# Designing a minibinder for primosomal replication protein N

The target was bacterial primosomal replication protein N.

Target sequence: MQTSNSSIDNCLILSGTIATTIKQSLSPIGIPTYSFYLEHRSVQKEVNLERQAWCKIQVILAGNQFSLITQQMKVGGKVRVKGFIHTHKDYNDLNQLVLHTEQIEFID

Starting binder: GKYRIKQTEKKRKEEYDLLEDTYKYEAESEDGKLKALMAIYKNELYADLYIFAVNKKGKEMEAFYLIPKDADIEEILYRALDIAMEQLQ

Modelled complex:
């Protein structure tokens, strides 16, 4: 069975400001996990009208490959995150959309 | 061993052609220092674990974890409680 990029496409690229300290933990299966909130603000065009877009989304980085960059990340720093989104539910069945990081880089 | 875990919900619901099992738990440590709420949402594609925990000092933690679909549920719950206990010390 072959999945194409279109059949598995789940890609969000979002730039913004690190809004919270980076919380590091070890997942229950032993994977280093890093979490923070990314705040995005921009002006976008929609039907030739300017729309101010604001969002704050939880970003999760899983794996040792992120250990060095997370040490350099500070509140107020600016990053671009590429990854996939997934909906998690809390105890009360309330949905929370989370960005799971594939690539992250600092931006000037 | 060091936790008392009570299942508070078990349901199966089809949503958007995806059959999902939900398991919810309340837990506390034997010494009473930790209380937690946990939920596992499990379907054909993935399994998610949610935990919220608080200690006697009122310090809280909340986490979402993707876990293997074939994970031993009891083992995963105990490991999550250990992580919460350590994080909230």
């Amino acid at each position: 069975m072959q999945t194409s990029n279109s059949s598995i496409d789940n890609c969000l690229i979002l730039s913004g400001t690190i809004a919270t300290t980076i919380k590091q933990s070890l997942s229950p299966i032993g994977i280093p996990t890093y979490s923070f909130y990314l705040e995005h603000r921009s002006v976008q065009k929609e039907v030739n009208l300017e729309r101010q877009a604001w969002c704050k989304i939880q970003v999760i980085l899983a794996g040792n490959q992120f250990s060095l960059i997370t040490q350099q990340m500070k509140v107020g720093g600016k990053v671009r995150v590429k990854g996939f989104i997934h909906t998690h539910k809390d105890y009360n069945d309330l949905n929370q959309l989370v960005l799971h990081t594939e690539q992250i880089e600092f931006i000037d | 061993g060091k936790y008392r875990i009570k299942q508070t919900e078990k349901k199966r619901k089809e949503e958007y052609d995806l059959l999902e099992d939900t398991y919810k738990y309340e837990a506390e440590s034997e010494d009473g220092k930790l209380k937690a709420l946990m939920a596992i949402y499990k379907n054909e594609l993935y399994a998610d674990l949610y935990i919220f925990a608080v200690n006697k000092k009122g310090k809280e933690m909340e986490a979402f974890y993707l876990i293997p679909k074939d994970a031993d549920i009891e083992e995963i719950l105990y490991r999550a409680l250990d992580i919460a206990m350590e994080q909230l010390q």

The structures and outcomes below are all computer predictions, and none has been checked by experiment.

## Step 1: E26D/L37Q/L66V

E26D/L37Q/L66V was predicted to be neutral, so the starting design remained the current lead. The binder's Asp26 hydrogen-bonded to target Tyr91, which Glu26 had only grazed, and Gln37 lay against that ring as Leu37 had. The smaller Val66 gave up most of leucine's packing on target His86, His88 and His100. These effects may have cancelled, or each may have mattered little.

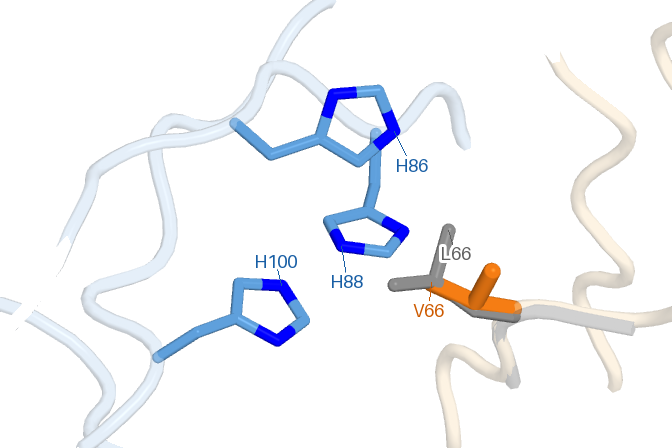
L66V beside target His86, His88 and His100, with the old side chain in gray, the new one in orange and target residues in blue. The close-ups each come from a single predicted structure, whose polar contacts are dashed; only those that persist from model to model count as bonds in the text.

## Step 2: E26S/L37F/F64Y

The prediction for E26S/L37F/F64Y was strongly deleterious. No reliable binding arrangement emerged, leaving only the old contacts to reason from. Binder Phe64 had rested on target His88, Lys89, Asp90 and Gln96, where an added hydroxyl might not fit. Phe37 could equally have crowded target Tyr91.

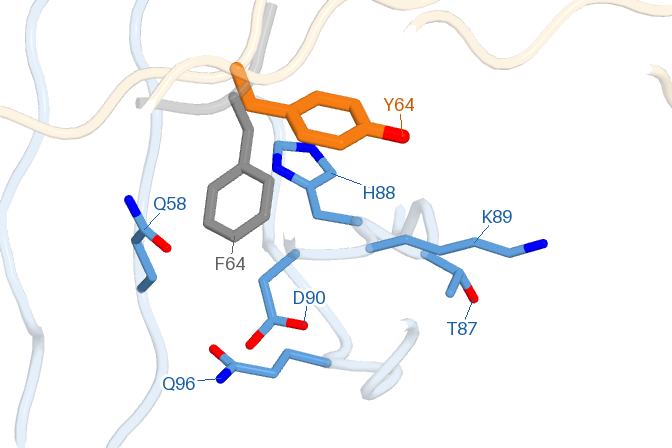
F64Y with target His88, Lys89, Asp90 and Gln96.

## Step 3: E15Q/E20A/R79M

E15Q/E20A/R79M was predicted to be tolerated, but left the current lead in place. Binder Ala20 lost glutamate's salt bridge to target Lys89, and Gln15 stayed marginal. Met79 still packed on target Pro28, without arginine's hydrogen bond to its backbone. The bridge from binder Lys11 to target Asp93 also disappeared, suggesting that these polar links were dispensable.

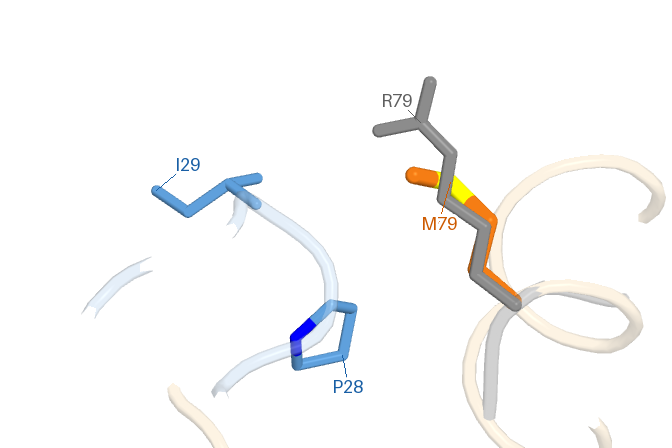
R79M next to target Pro28 and Ile29.

## Step 4: Y25H/D48M/Y50W

Y25H/D48M/Y50W was predicted to be highly damaging, and the binder could not be placed with confidence. Its Tyr50 had packed on target Asp90 and Tyr91, Asp48 had hydrogen-bonded to target His86, and Tyr25 had hardly participated. Tryptophan may have been too bulky at position 50, though the other changes could have contributed.

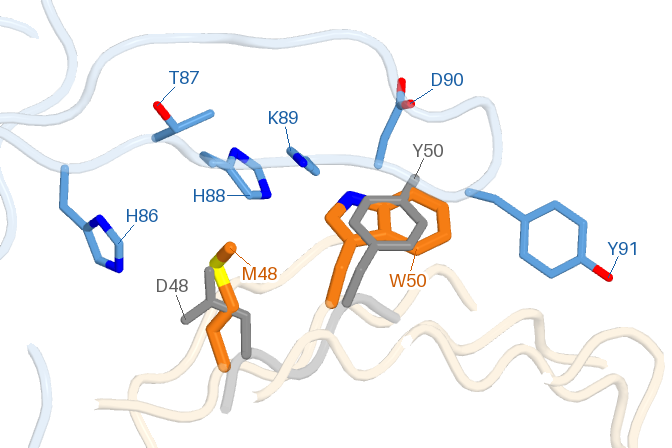
Y50W and D48M near target His86, Asp90 and Tyr91.

## Step 5: K24M/L37V/Y50D

For K24M/L37V/Y50D, the predicted effect was severely deleterious, with no dependable model of the complex. All three binder positions had touched target Tyr91. Lys24 had also hydrogen-bonded to its backbone and formed a salt bridge with target Asp93, neither of which methionine's side chain can do. Asp50 replaced an aromatic ring with a negative charge near target Asp90, plausibly adding repulsion.

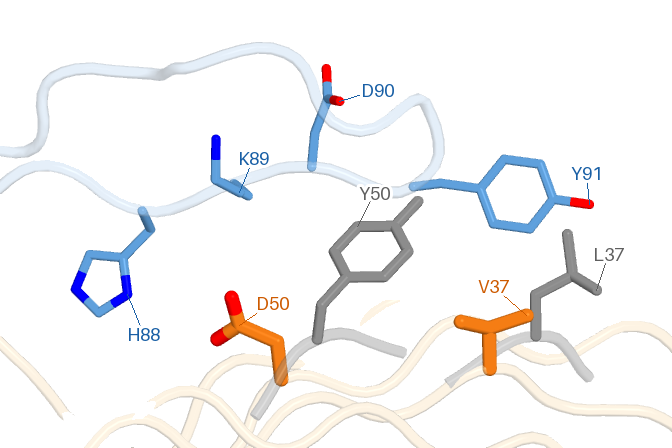
Y50D and L37V around target Asp90 and Tyr91.

## Step 6: Y41R/Y65F/L66P

Y41R/Y65F/L66P was predicted to be beneficial and became the current lead. Binder Tyr41 had packed on target Lys89 and hydrogen-bonded to Asp93 and the Asp90 backbone. Arg41 kept the packing, bonded to the backbones of both Lys89 and Asp90, and made a salt bridge with Asp93. A long, positive hydrogen-bond donor suits such an acidic turn.

Binder Phe65 extended tyrosine's contact with target Ser27 and Pro28 to Ser25 and Leu26, while Pro66 let go of the target's histidines. Elsewhere, binder Glu20, Ala39 and Tyr46 lost their contacts, and Glu62 came near the like-charged target Asp90. Arg41 and Phe65 may have outweighed these costs, but neither was tried alone.

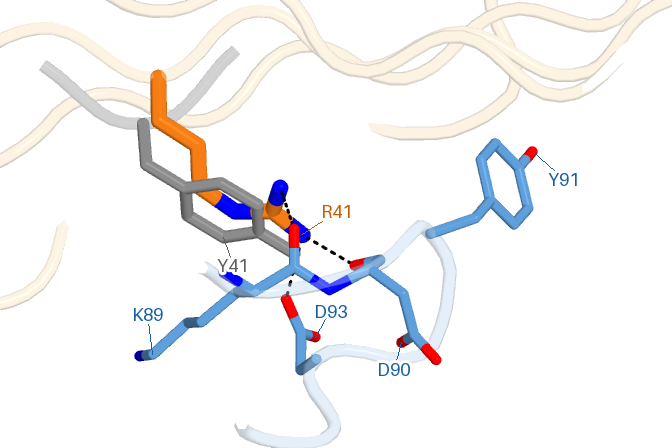
Y41R with target Lys89, Asp90, Tyr91 and Asp93.

## Step 7: E26D/D48M/E62Q

E26D/D48M/E62Q was predicted to be deleterious. Yet binder Asp26 gained a hydrogen bond to target Tyr91, Met48 packed on target His88 where aspartate had only brushed His86, and Gln62 removed the like-charge pairing with target Asp90. These apparently favorable contacts did not explain the setback.

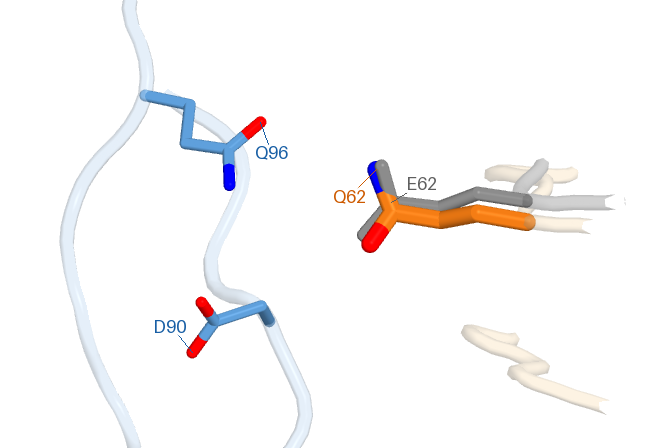
E62Q near target Asp90 and Gln96.

## Step 8: A39I/F65L/I76S

A heavily damaging effect was predicted for A39I/F65L/I76S, whose placement on the target was uncertain. Binder Phe65 had covered the target from Ser25 to Pro28, and leucine offers less flat surface for that job. Ala39 and Ile76 had made little or no contact, so changing their size may instead have disturbed the binder's own packing.

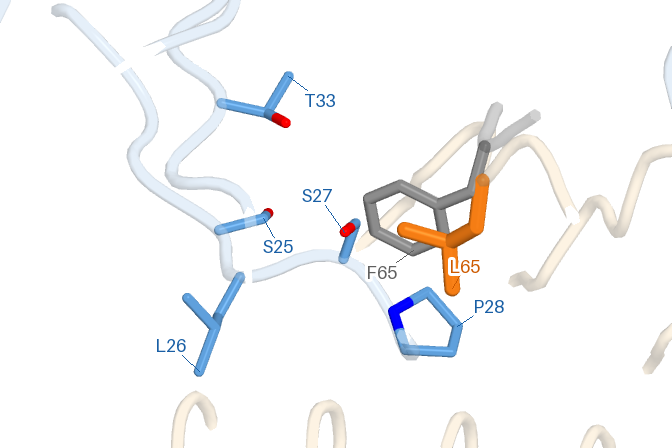
F65L with target Ser25 through Pro28 and Thr33, the variant superimposed on the earlier design's pose.

## Step 9: D17E/L37K/I83V

D17E/L37K/I83V came out as neutral in the prediction and was not kept. Binder position 17 stayed out of the interface. Lys37 packed on target Tyr91 as leucine had, presumably through its hydrocarbon stem. The shorter Val83 retained contact with target Leu26 but no longer reached Pro28.

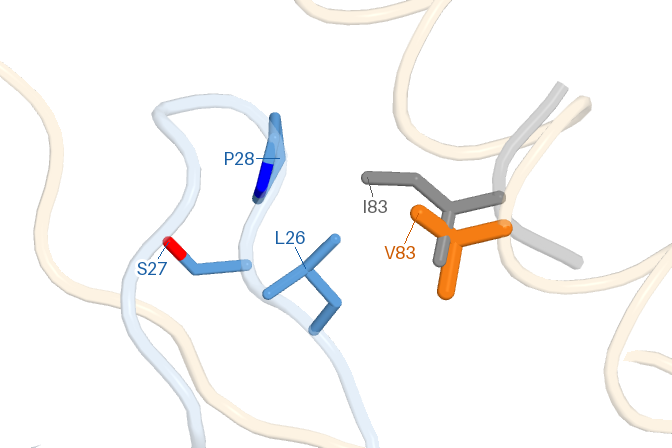
I83V beside target Leu26, Ser27 and Pro28.

## Step 10: Y16G/L37M/F64H

Y16G/L37M/F64H was predicted to be advantageous, and all three changes entered the current lead. Binder Met37 preserved the packing on target Tyr91. His64 stayed against target His88 while dropping phenylalanine's contact with Gln96, and binder Ile76 settled onto target Pro28. Like tyrosine before it, Gly16 made no lasting contact. A smaller ring at 64 or a flexible chain at 37 may have eased the fit, but the contacts offered no clear cause.

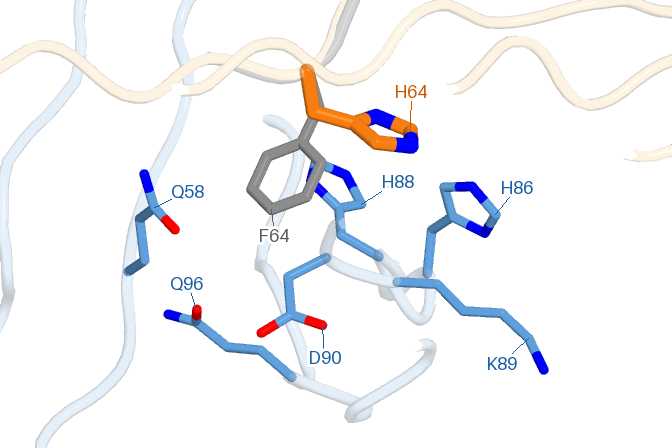
F64H with target His88 and Gln96.

## Step 11: E15Q/E26Y/H64Y

E15Q/E26Y/H64Y was predicted to be strongly damaging. Binder Tyr26 lost the hydrogen bond that Glu26 now made to target Tyr91, while Gln15 remained peripheral. Tyr64 kept histidine's contact with target His88 and added Gln96. Farther away, binder Leu49 and Ile76 left target Pro28 and Phe65 left Leu26, although Ile83 reached Pro28.

Tyrosine at 64 had also featured in step 2, so it might have tilted the binder. Both variants removed Glu26 as well, however.

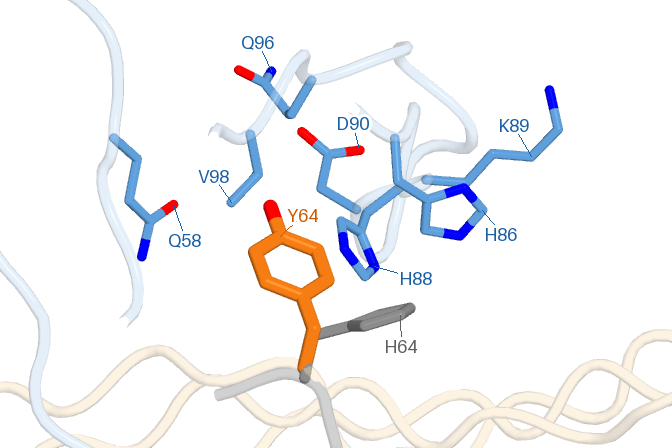
H64Y with target His86, His88 and Gln96.

## Step 12: K24L/M37V/I76R

With K24L/M37V/I76R, the predicted outcome was sharply deleterious, and no credible complex formed. Binder Leu24 could not reproduce lysine's bonds to target Asp93 and the Tyr91 backbone. The short, branched Val37 may have fallen short of the Tyr91 ring, and Arg76 put a charge where isoleucine had met the nonpolar target Pro28.

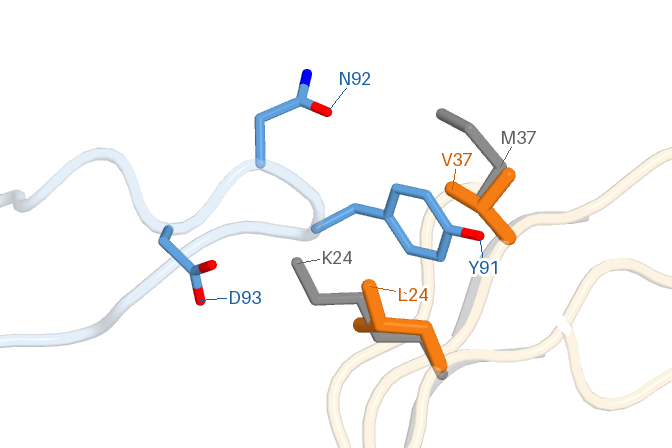
K24L and M37V near target Tyr91, Asn92 and Asp93, the variant overlaid on the earlier design's pose.

## Step 13: K24R/E26D/Y50R

K24R/E26D/Y50R was predicted to be very damaging, again without a trustworthy structure. Binder Asp26 had been compatible with a bound model before, making the arginines likelier causes. Arg24 retained the charge but perhaps not lysine's fit against target Tyr91 and Asp93. Arg50 removed the aromatic ring that had rested on target Asp90 and Tyr91.

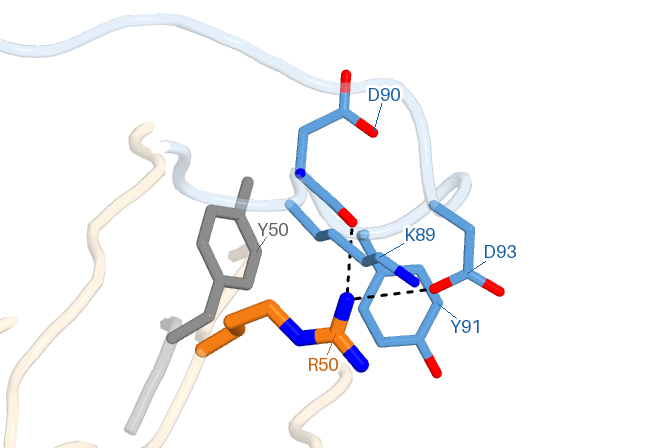
Y50R with target Lys89, Asp90, Tyr91 and Asp93.

## Step 14: K24L/Y25F/F65I

The model predicted K24L/Y25F/F65I to be markedly deleterious and found no convincing placement. Binder Tyr25 had scarcely met the target, but the other changes affected both main contact patches. Leu24 removed the charge facing target Asp93, and Ile65 removed the ring spanning target Ser25 to Pro28 and Thr33. Either loss might have sufficed.

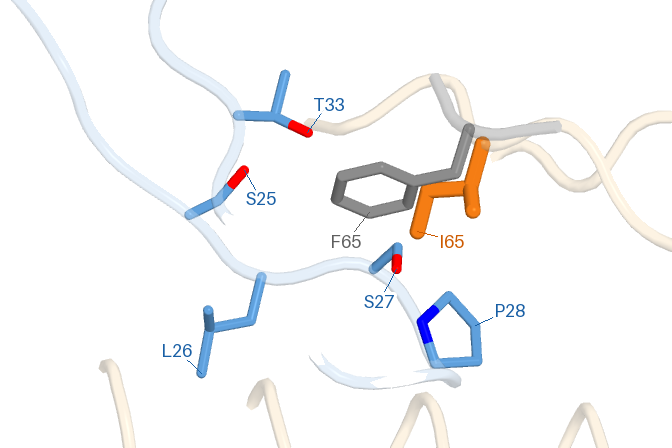
F65I beside target Ser25 through Pro28 and Thr33.

## Step 15: D48S/L77I/Q87L

D48S/L77I/Q87L was predicted to be beneficial and took over as the current lead. Binder Leu87 packed on target Ser25, replacing glutamine's hydrogen bond and possibly extending the helix's nonpolar face. Positions 48 and 77 had no persistent target contact before or after, so any contribution from them was probably indirect.

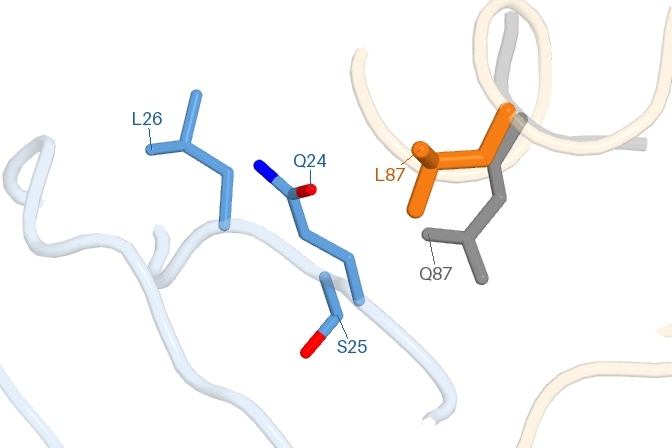
Q87L next to target Gln24, Ser25 and Leu26.

## Step 16: K24L/R41K/E62Q

K24L/R41K/E62Q was predicted to be severely damaging, and the binder's position could not be established. Both binder Lys24 and Arg41 had formed salt bridges with target Asp93. Leu24 had no charge to offer, and Lys41 lacked the broad guanidinium group that had bonded to the target's Lys89 and Asp90 backbones. Removing Glu62's charge near Asp90 did not compensate.

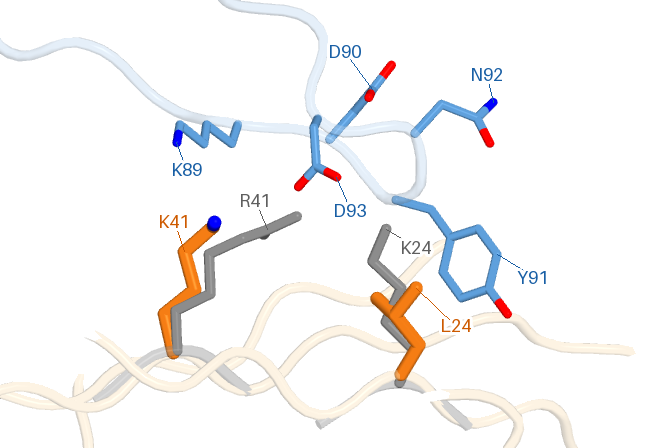
R41K and K24L with target Lys89 through Asp93, the variant placed on the earlier design's pose.

## The resulting design and what the predictions favor

The best design came from step 15 and carried Y41R/Y65F/L66P, Y16G/L37M/F64H and D48S/L77I/Q87L. It was predicted to be far better than the start, with a confidently modelled interface.

Final binder: GKYRIKQTEKKRKEEGDLLEDTYKYEAESEDGKLKAMMAIRKNELYASLYIFAVNKKGKEMEAHFPIPKDADIEEIIYRALDIAMELLQ

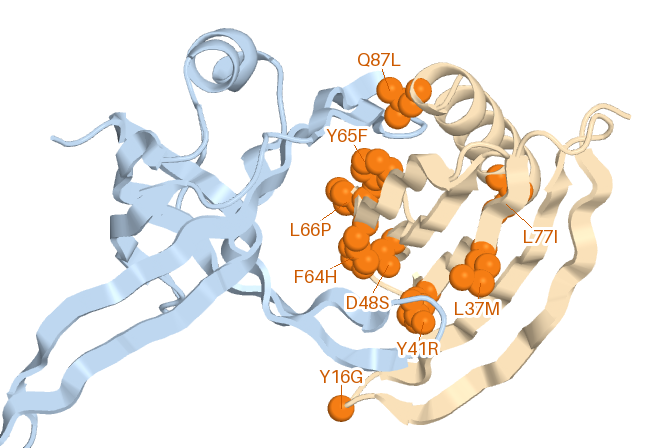
The whole final complex, with the target in pale blue, the binder in pale orange and side chains that differ from the start as orange spheres.

Around the target's turn from Lys89 to Asp93, the predictions favored positive hydrogen-bond donors, namely binder Lys24 and Arg41, with Lys11 also pairing with Asp93. Target Tyr91 was enclosed by binder Tyr50 and Met37 and hydrogen-bonded by Thr8 and Glu26. Position 37 also accepted leucine, glutamine and lysine, while the compact His64 sat against target His88.

Along target Ser25 to Ile29, they favored nonpolar cover: an aromatic ring at binder position 65, Leu49 and Ile76 on Pro28, Pro68 on Ile29, Ile83 on Leu26 and Leu87 on Ser25.

The predictions argued against replacing binder Lys24 or Tyr50, and against aliphatic residues at 65, tyrosine at 64, valine or phenylalanine at 37, and serine or arginine at 76. Each appeared only in heavily deleterious variants, though always alongside other changes, so these are inferred cautions about individual residues.